# A helical minibinder against SdhE, one side chain at a time

The starting design is an 85-residue minibinder that lays its second and third helices against the FAD assembly factor SdhE from Rhodospirillales. All structures and binding effects described here are computed, not measured.

Target sequence: MTEPTDSDAVAPLRRRLRFRSWHRGTREADLLLGGFADATLDRLDAAQLARYGELLENNDPDLWDWVTERVPVPADCDSDVMRLLIDYARTRGRG

Starting design: SMRAAILRFRDEVKKAFAARIPKPSEQDEEFGKDLIKWLMEVADDPEEVRLAIRDSKDAAKKMKDKELARVVVKLIDKLAEEVAQ

Computed backbone of the complex, before any changes:
Amino acid sequence: MTEPTDSDAVAPLRRRLRFRSWHRGTREADLLLGGFADATLDRLDAAQLARYGELLENNDPDLWDWVTERVPVPADCDSDVMRLLIDYARTRGRG
Amino acid sequence: SMRAAILRFRDEVKKAFAARIPKPSEQDEEFGKDLIKWLMEVADDPEEVRLAIRDSKDAAKKMKDKELARVVVKLIDKLAEEVAQ
């Protein structure tokens, strides 16, 4: 977990995740995930970026239910990055 | 050479969007702009270009205009072949 936070090793992954965050296919998901990415991805380390990448593999309806706390986050997805995303959603919007 | 391929890709994407009737949605236009910008930023790194190509192809399939999406995916595939050589 002691990977460099802003080295060439993580730059490709960070760029890819930012792009994936902004281009989910709906305005609501784009704004939430894209906004989170712009606010947060630069300060995530390699392991956190990998966990965010796995989170983005989930369907947007499932992510939305978790982020809005309508449905409990599954244990598999309840990571530090998921917590950051929930916190971001709380401060950005009324839901 | 790879940068030249990316510049040709940029021009082809811009032409496809400009010719599209009805005009592409704001969301699809943002996708096209972000894709071109990303590829230009990584144009000197073949591995980053390869990764951007793979990831953007999946995103292109989610564009609102399915006809334009099909054109963009074909342009991405053409770029991938040019970079691989």

The site is an arginine-rich helix of SdhE and the loop that follows it. At its center is the target's Phe19, surrounded by Phe31, Asp34, Leu35 and Trp38 from binder helix 2 and by Ser56 and Ala59 from binder helix 3. Toward the loop, the binder's Phe31 and Asp34 also meet the target's His23. Along the target helix, Pro12 lies against the binder's Glu48, while Arg15, Arg16 and Arg20 face the binder's Trp38 and Asp55.

## The Phe19 pocket and its margins

The first round changes the binder's Leu35 to Phe. The leucine sits on helix 2, directly against the target's Phe19. Under this mutation, the interface is predicted to become weaker, so the starting design remains the parent sequence, the best so far and the one that receives the next mutation. The variant cannot be placed reliably on the target, but a rigid ring may simply be too bulky this close to Phe19.

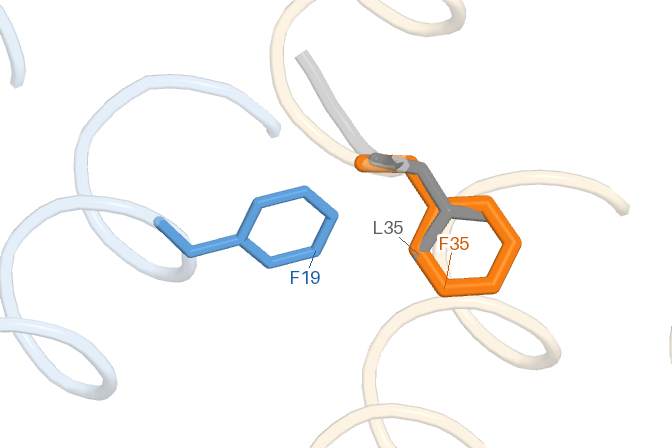
Leu35 to Phe beside the target's Phe19, with the old side chain in gray, the new one in orange and the target in blue. In every panel, a dashed line is a polar contact in that particular model; the text follows the consensus of the predictions, so the two can differ.

Round two takes the binder's Gln27 to Ala, near the start of helix 2, where the glutamine only grazes the target's Gly25, Thr26 and Asp30. The change does not alter the binder's predicted affinity, and it is not kept. Alanine makes no lasting contact with the target, which suggests that the glutamine side chain contributes little here.

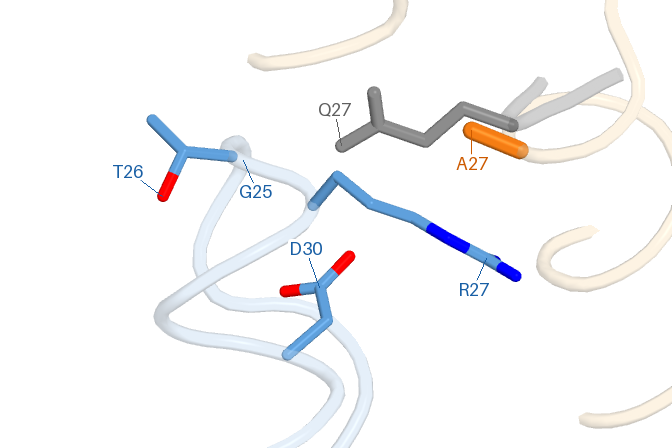
Gln27 to Ala, with the target's Gly25, Thr26, Arg27 and Asp30.

Next, Gln27 to Arg puts a long, positive side chain in place of the same lightly engaged glutamine. Compared with the parent sequence, the computed outcome is a wash. The arginine rests on the target's Gly25 and hydrogen bonds to its backbone, but an exposed bond like this may do little more than replace one with water. Glutamine stays.

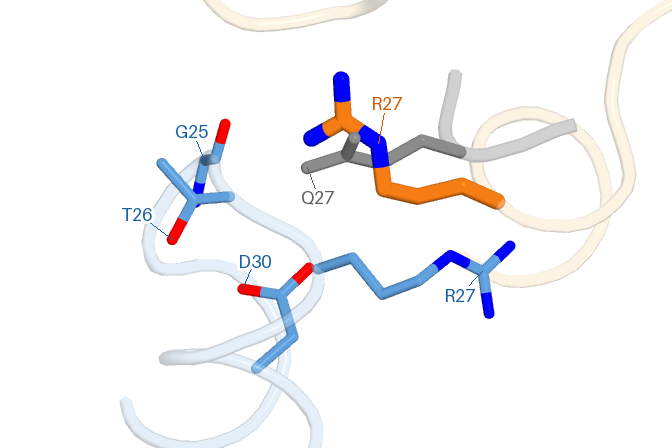
The binder's Gln27 to Arg, near target residues Gly25, Thr26, Arg27 and Asp30.

At the opposite margin, round four changes Glu48 to Ile on binder helix 3, where the glutamate leans on the target's Pro12. This variant is predicted to be a weaker binder than the parent sequence, and its position on the target is uncertain. Isoleucine might seem a natural neighbor for proline, but the negative charge probably matters more so near the target's arginines.

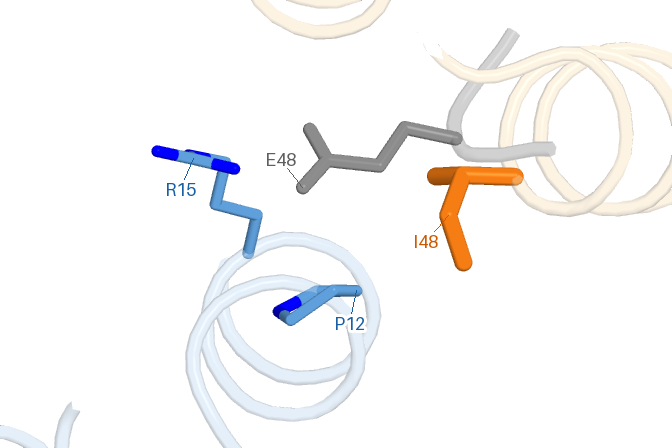
Glu48 to Ile, with the target's Pro12 and Arg15.

Round five changes the binder's Gln27 to Ser, back at the glancing contact with the target's Gly25, Thr26 and Asp30. The mutation is modelled as destabilizing for binding and is dropped. No dependable bound structure emerges, and the contacts do not explain the result, since alanine is tolerated. Serine's lower preference for helices is one possibility.

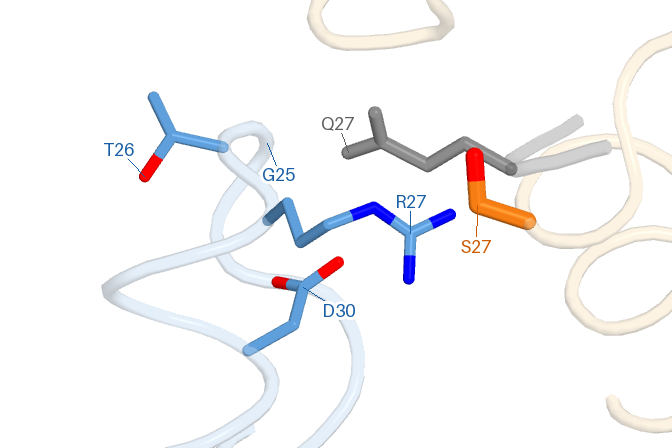
Gln27 to Ser, alongside the target's Gly25, Thr26, Arg27 and Asp30.

Round six changes Asp55 to Glu on binder helix 3. The aspartate forms a salt bridge with the target's Arg16 and lies against Arg20. The variant is expected to associate about as readily as the parent sequence, which keeps its aspartate. Glutamate holds on to Arg20 but loses the bridge, so a negative charge in this area may count for more than one particular pairing.

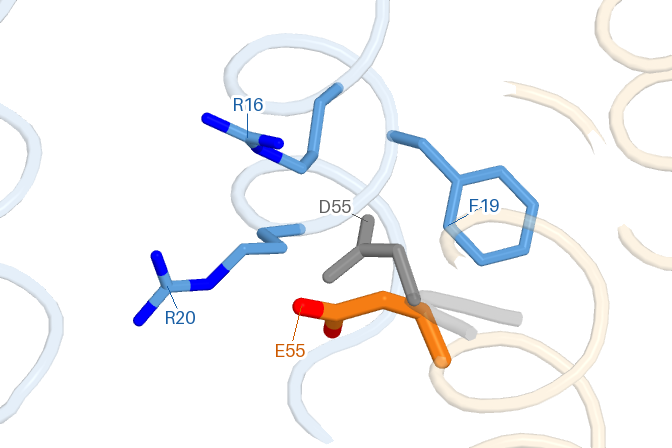
Asp55 to Glu, with the target's Arg16, Phe19 and Arg20.

Round seven takes Phe31 to Leu on binder helix 2, replacing a ring that touches the target's Phe19 and His23. With this mutation, the interface is predicted to become stronger, and Leu31 enters the parent sequence. Leucine has the same partners, so the contacts alone do not account for the gain. A smaller aliphatic side chain may fit more comfortably against the two target rings.

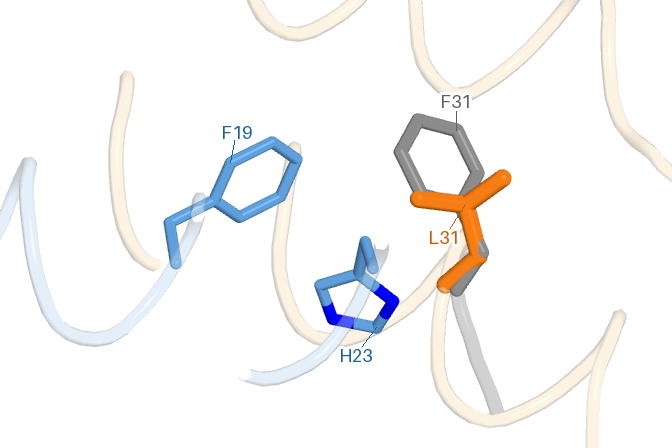
Phe31 to Leu, beside the target's Phe19 and His23.

## Acidic side chains on and off the binding face

Round eight changes the binder's Asp55 to Asn, keeping the shape and removing the charge. In the current parent sequence, the aspartate sits against the target's Phe19 and Arg20. The change decreases the binder's predicted affinity. Asparagine only brushes Arg16, Phe19 and Arg20, as though the charge were what draws this part of helix 3 toward the target.

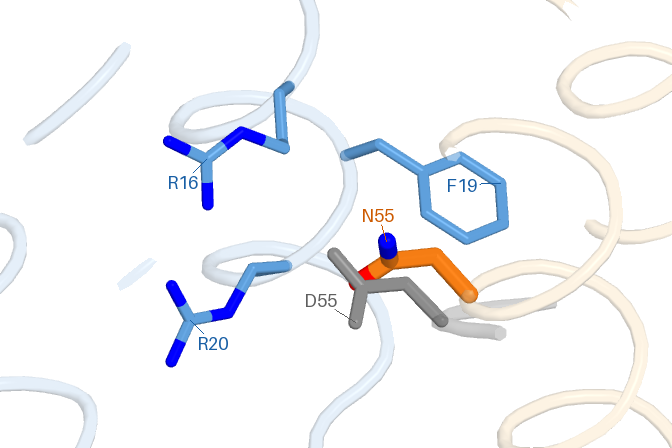
Asp55 to Asn, facing the target's Arg16, Phe19 and Arg20.

Asp55 to Ser then puts a small hydroxyl side chain at that same contact with the target's Phe19 and Arg20. Against the parent sequence, the predicted outcome is a loss. Serine still meets Phe19 but no longer Arg20, plausibly because it has neither the reach nor the charge to engage an arginine.

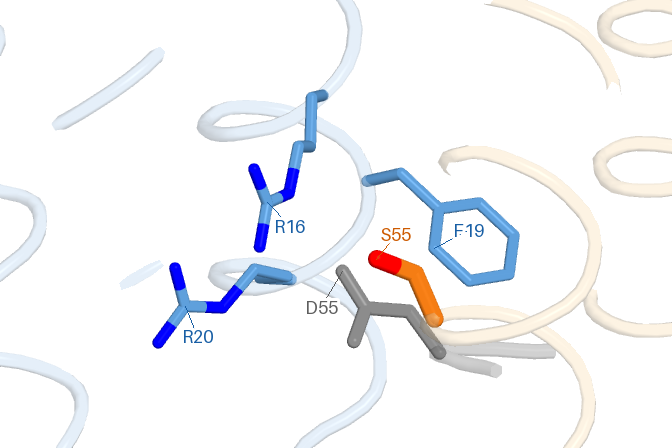
Asp55 to Ser, with target residues Arg16, Phe19 and Arg20.

Round ten changes Asp34 to Ser on binder helix 2. This aspartate lies against the target's Phe19 and His23 and hydrogen bonds to the histidine. The resulting binder is computed to be weaker than the parent sequence, so Asp34 stays. The modelled complex is too uncertain to read, but serine is probably too short to preserve the bond to His23.

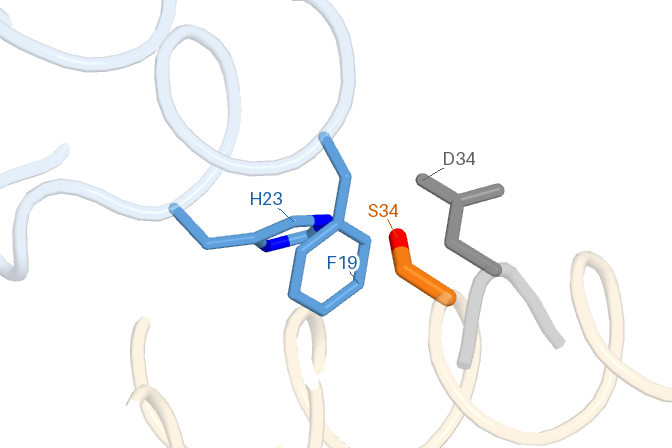
Asp34 to Ser, with the target's Phe19 and His23.

Round eleven changes the binder's Asp55 to Leu, giving the target's Phe19 and Arg20 a hydrophobic neighbor in place of the acid. The prediction is that this destabilizes binding. Leucine does nestle against the target's Arg16, Phe19 and Arg20, though the binder's Trp38 loses touch with the target's Arg15. With asparagine, serine and leucine all falling short and glutamate holding level, charge is the likeliest requirement, and Asp55 is retained.

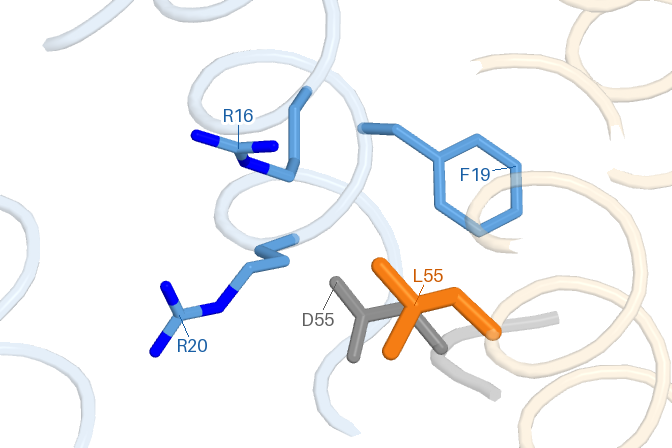
Asp55 to Leu, among the target's Arg16, Phe19 and Arg20.

Round twelve takes Asp77 to Glu on binder helix 4, where the aspartate has no regular partner on the target. The variant is predicted to associate as readily as the parent sequence and is not carried forward. Glutamate finds no partner either, as seems reasonable for a conservative swap away from the interface.

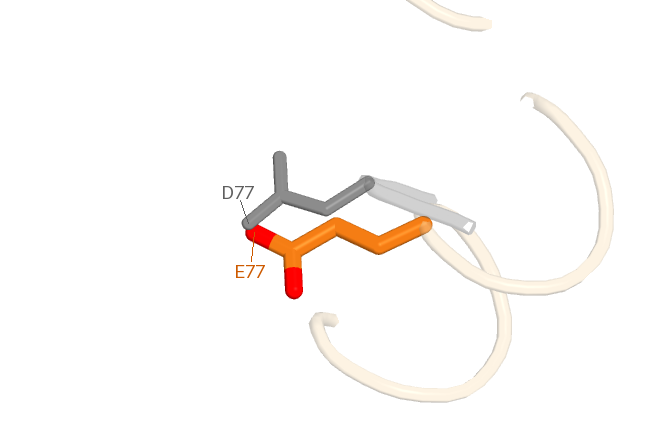
Asp77 to Glu on the binder, with no target residue near enough to be drawn.

## Helix 2 and the neighboring scaffold

Round thirteen reverses a charge with Glu30 to Arg on binder helix 2, where the glutamate just skims the target's His23. Under this mutation, the modelled interface becomes stronger, and Arg30 joins the parent sequence. The arginine lies against both Trp22 and His23 of the target. Its long chain and flat, positive guanidinium group suit aromatic rings, which is the likely source of the gain.

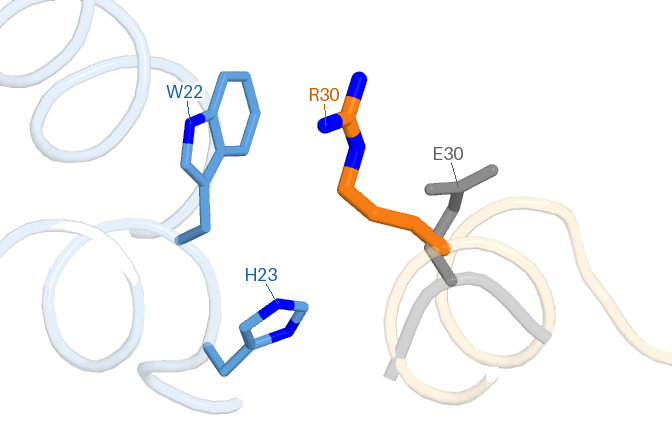
The binder's Glu30 to Arg, beside the target's Trp22 and His23.

Round fourteen changes the binder's Leu35 to Met, at its contact with the target's Phe19. The change increases predicted affinity and is carried forward. Methionine keeps that contact, and its flexible, unbranched chain may adapt better to the ring. The binder also seems to settle differently: its Lys62 gains a hydrogen bond to the backbone of the target's His23, while the target's Arg16 loses a salt bridge from Glu48 and packing from Leu51, both present in the preceding parent sequence.

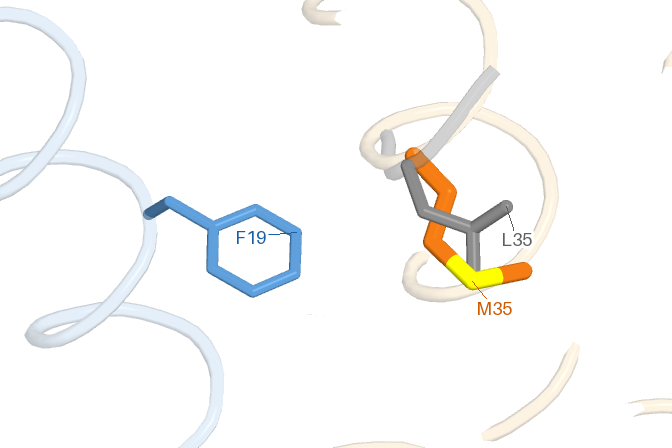
Leu35 to Met, next to the target's Phe19.

Met35 to Trp follows, replacing the binder's methionine on the target's Phe19 with the largest side chain available. Relative to the parent sequence, the predicted outcome is a large loss, and Met35 stays. No trustworthy binding mode is found. Since phenylalanine also does poorly here, the position appears to have room for an aliphatic chain but not for an aromatic ring.

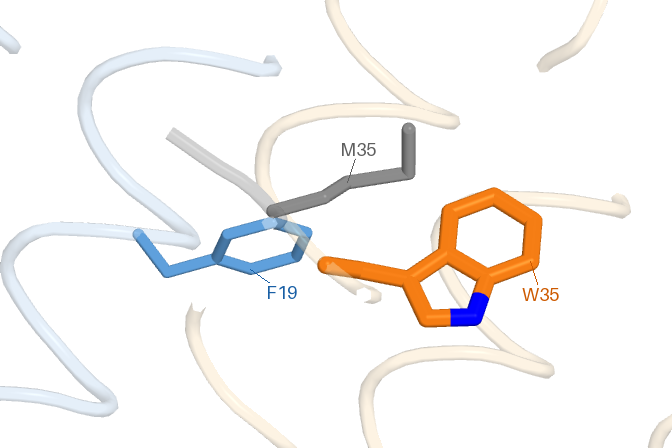
Met35 to Trp, with the target's Phe19.

Round sixteen changes the binder's Lys15 to Arg on helix 1, where the lysine makes no persistent contact with SdhE. The variant is predicted to be a comparable binder to the parent sequence and is set aside. The new arginine also stays clear of the target, so the interface presumably has little to respond to.

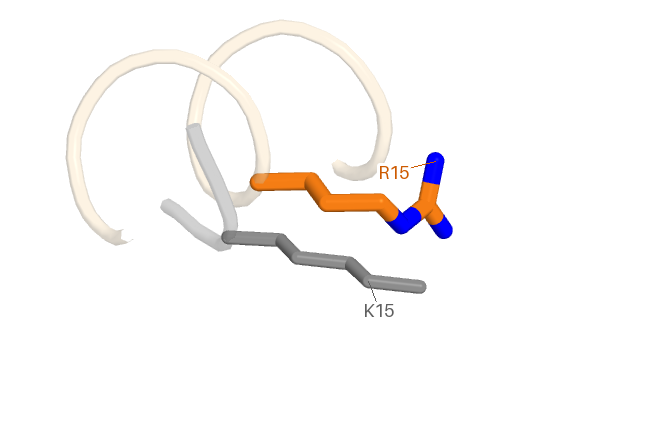
The binder's Lys15 to Arg, with no target residue close enough to show.

Round seventeen takes Trp38 to Glu on binder helix 2, removing an indole that spans the target's Arg15, Arg16 and Phe19. The computed verdict is neutral for binding, and tryptophan is kept. Glutamate still contacts Arg15 and Phe19, while the target's Arg16 regains its salt bridge with the binder's Glu48 and its packing with Leu51. Those contacts, along with added negative charge near the arginines, may offset the lost ring.

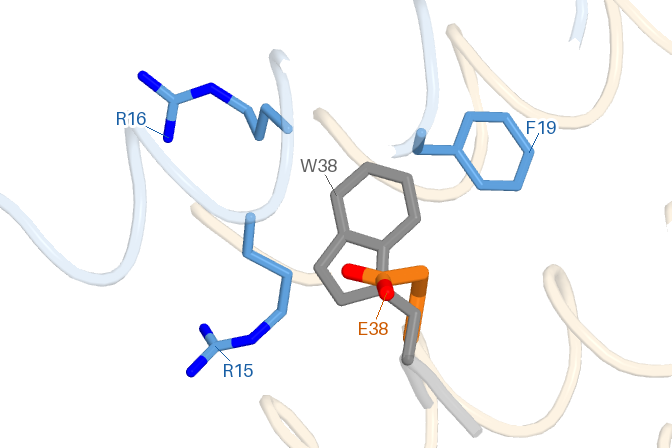
Trp38 to Glu, with the target's Arg15, Arg16 and Phe19.

## The middle of helix 3

Round eighteen changes the binder's Arg54 to Glu, at a position with no stable contact to the target. The variant is predicted to associate more readily than the parent sequence and replaces it. Glu54 forms a salt bridge with the target's Arg16, and other binder residues engage as well: Glu48 pairs with the target's Arg15, Asp55 pairs with Arg20, and Leu51 settles on Arg16. The reversal probably turns repulsion into attraction, letting helix 3 sit closer along the arginines.

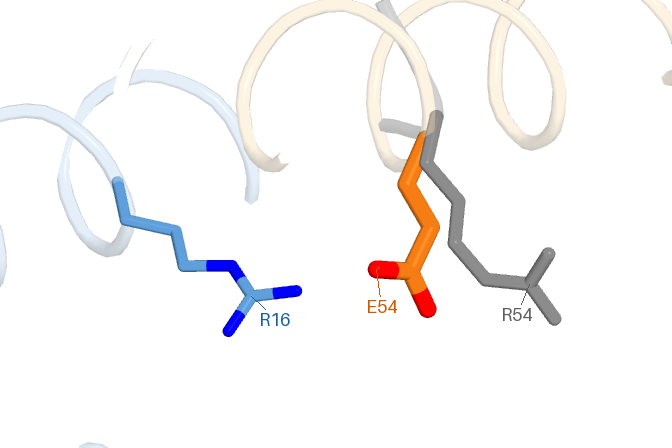
Arg54 to Glu, with the target's Arg16.

Round nineteen changes the binder's Ser56 to Tyr. In this parent sequence, the serine is only in faint contact with the target's Phe19. Under this mutation, the interface is predicted to become much weaker, so serine stays. Tyrosine does press against Phe19, but the binder's Glu48 and Glu54 lose their bridges to the target's Arg15 and Arg16, and Leu51 comes away from Arg16. The large ring seems to wedge helix 3 off the target.

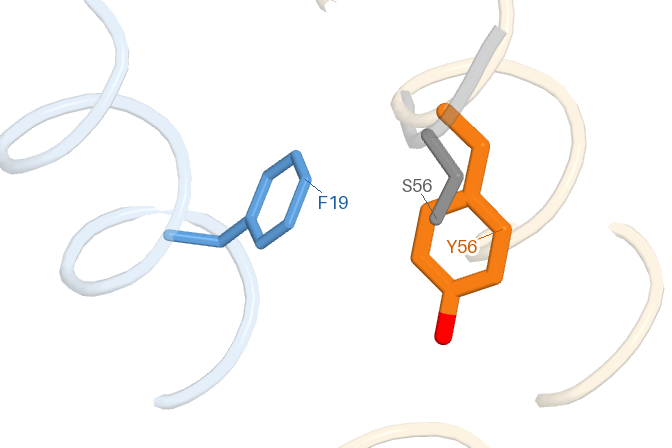
Ser56 to Tyr, beside the target's Phe19.

## The interface as a whole

The best design of the series carries Glu30 to Arg, Phe31 to Leu, Leu35 to Met and Arg54 to Glu. It ranks far above the starting design in predicted binding, and its interface is modelled with confidence.

Final design: SMRAAILRFRDEVKKAFAARIPKPSEQDERLGKDMIKWLMEVADDPEEVRLAIEDSKDAAKKMKDKELARVVVKLIDKLAEEVAQ

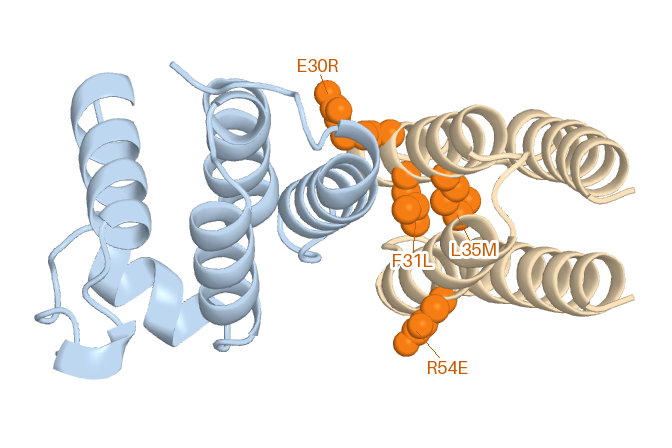
The whole final complex, with the target in pale blue, the binder in pale orange and the side chains that differ from the start as orange spheres.

Around the target's Phe19, the predictions favor a pocket of moderately sized aliphatic side chains, with leucine at binder position 31 and methionine at 35, next to the small Ser56 and Ala59. Trp38 also borders this pocket, but glutamate does about as well there, so its ring appears replaceable.

Toward the target's loop, they favor aspartate at binder position 34 to hydrogen bond with His23, and arginine at 30 to lie against Trp22 and His23. Binder position 27 accepts glutamine, alanine or arginine, although serine fares worse. The conservative swaps at binder positions 15 and 77, away from the target, make no evident difference.

Opposite the target's Arg15, Arg16 and Arg20, the predictions favor an acidic stripe on binder helix 3, with glutamate at 48 and 54 and either acid at 55. What they argue against is an uncharged residue at 48 or 55, a positive one at 54, shortening Asp34 to serine, and aromatic rings at 31, 35 or 56, above all tryptophan at 35 and tyrosine at 56.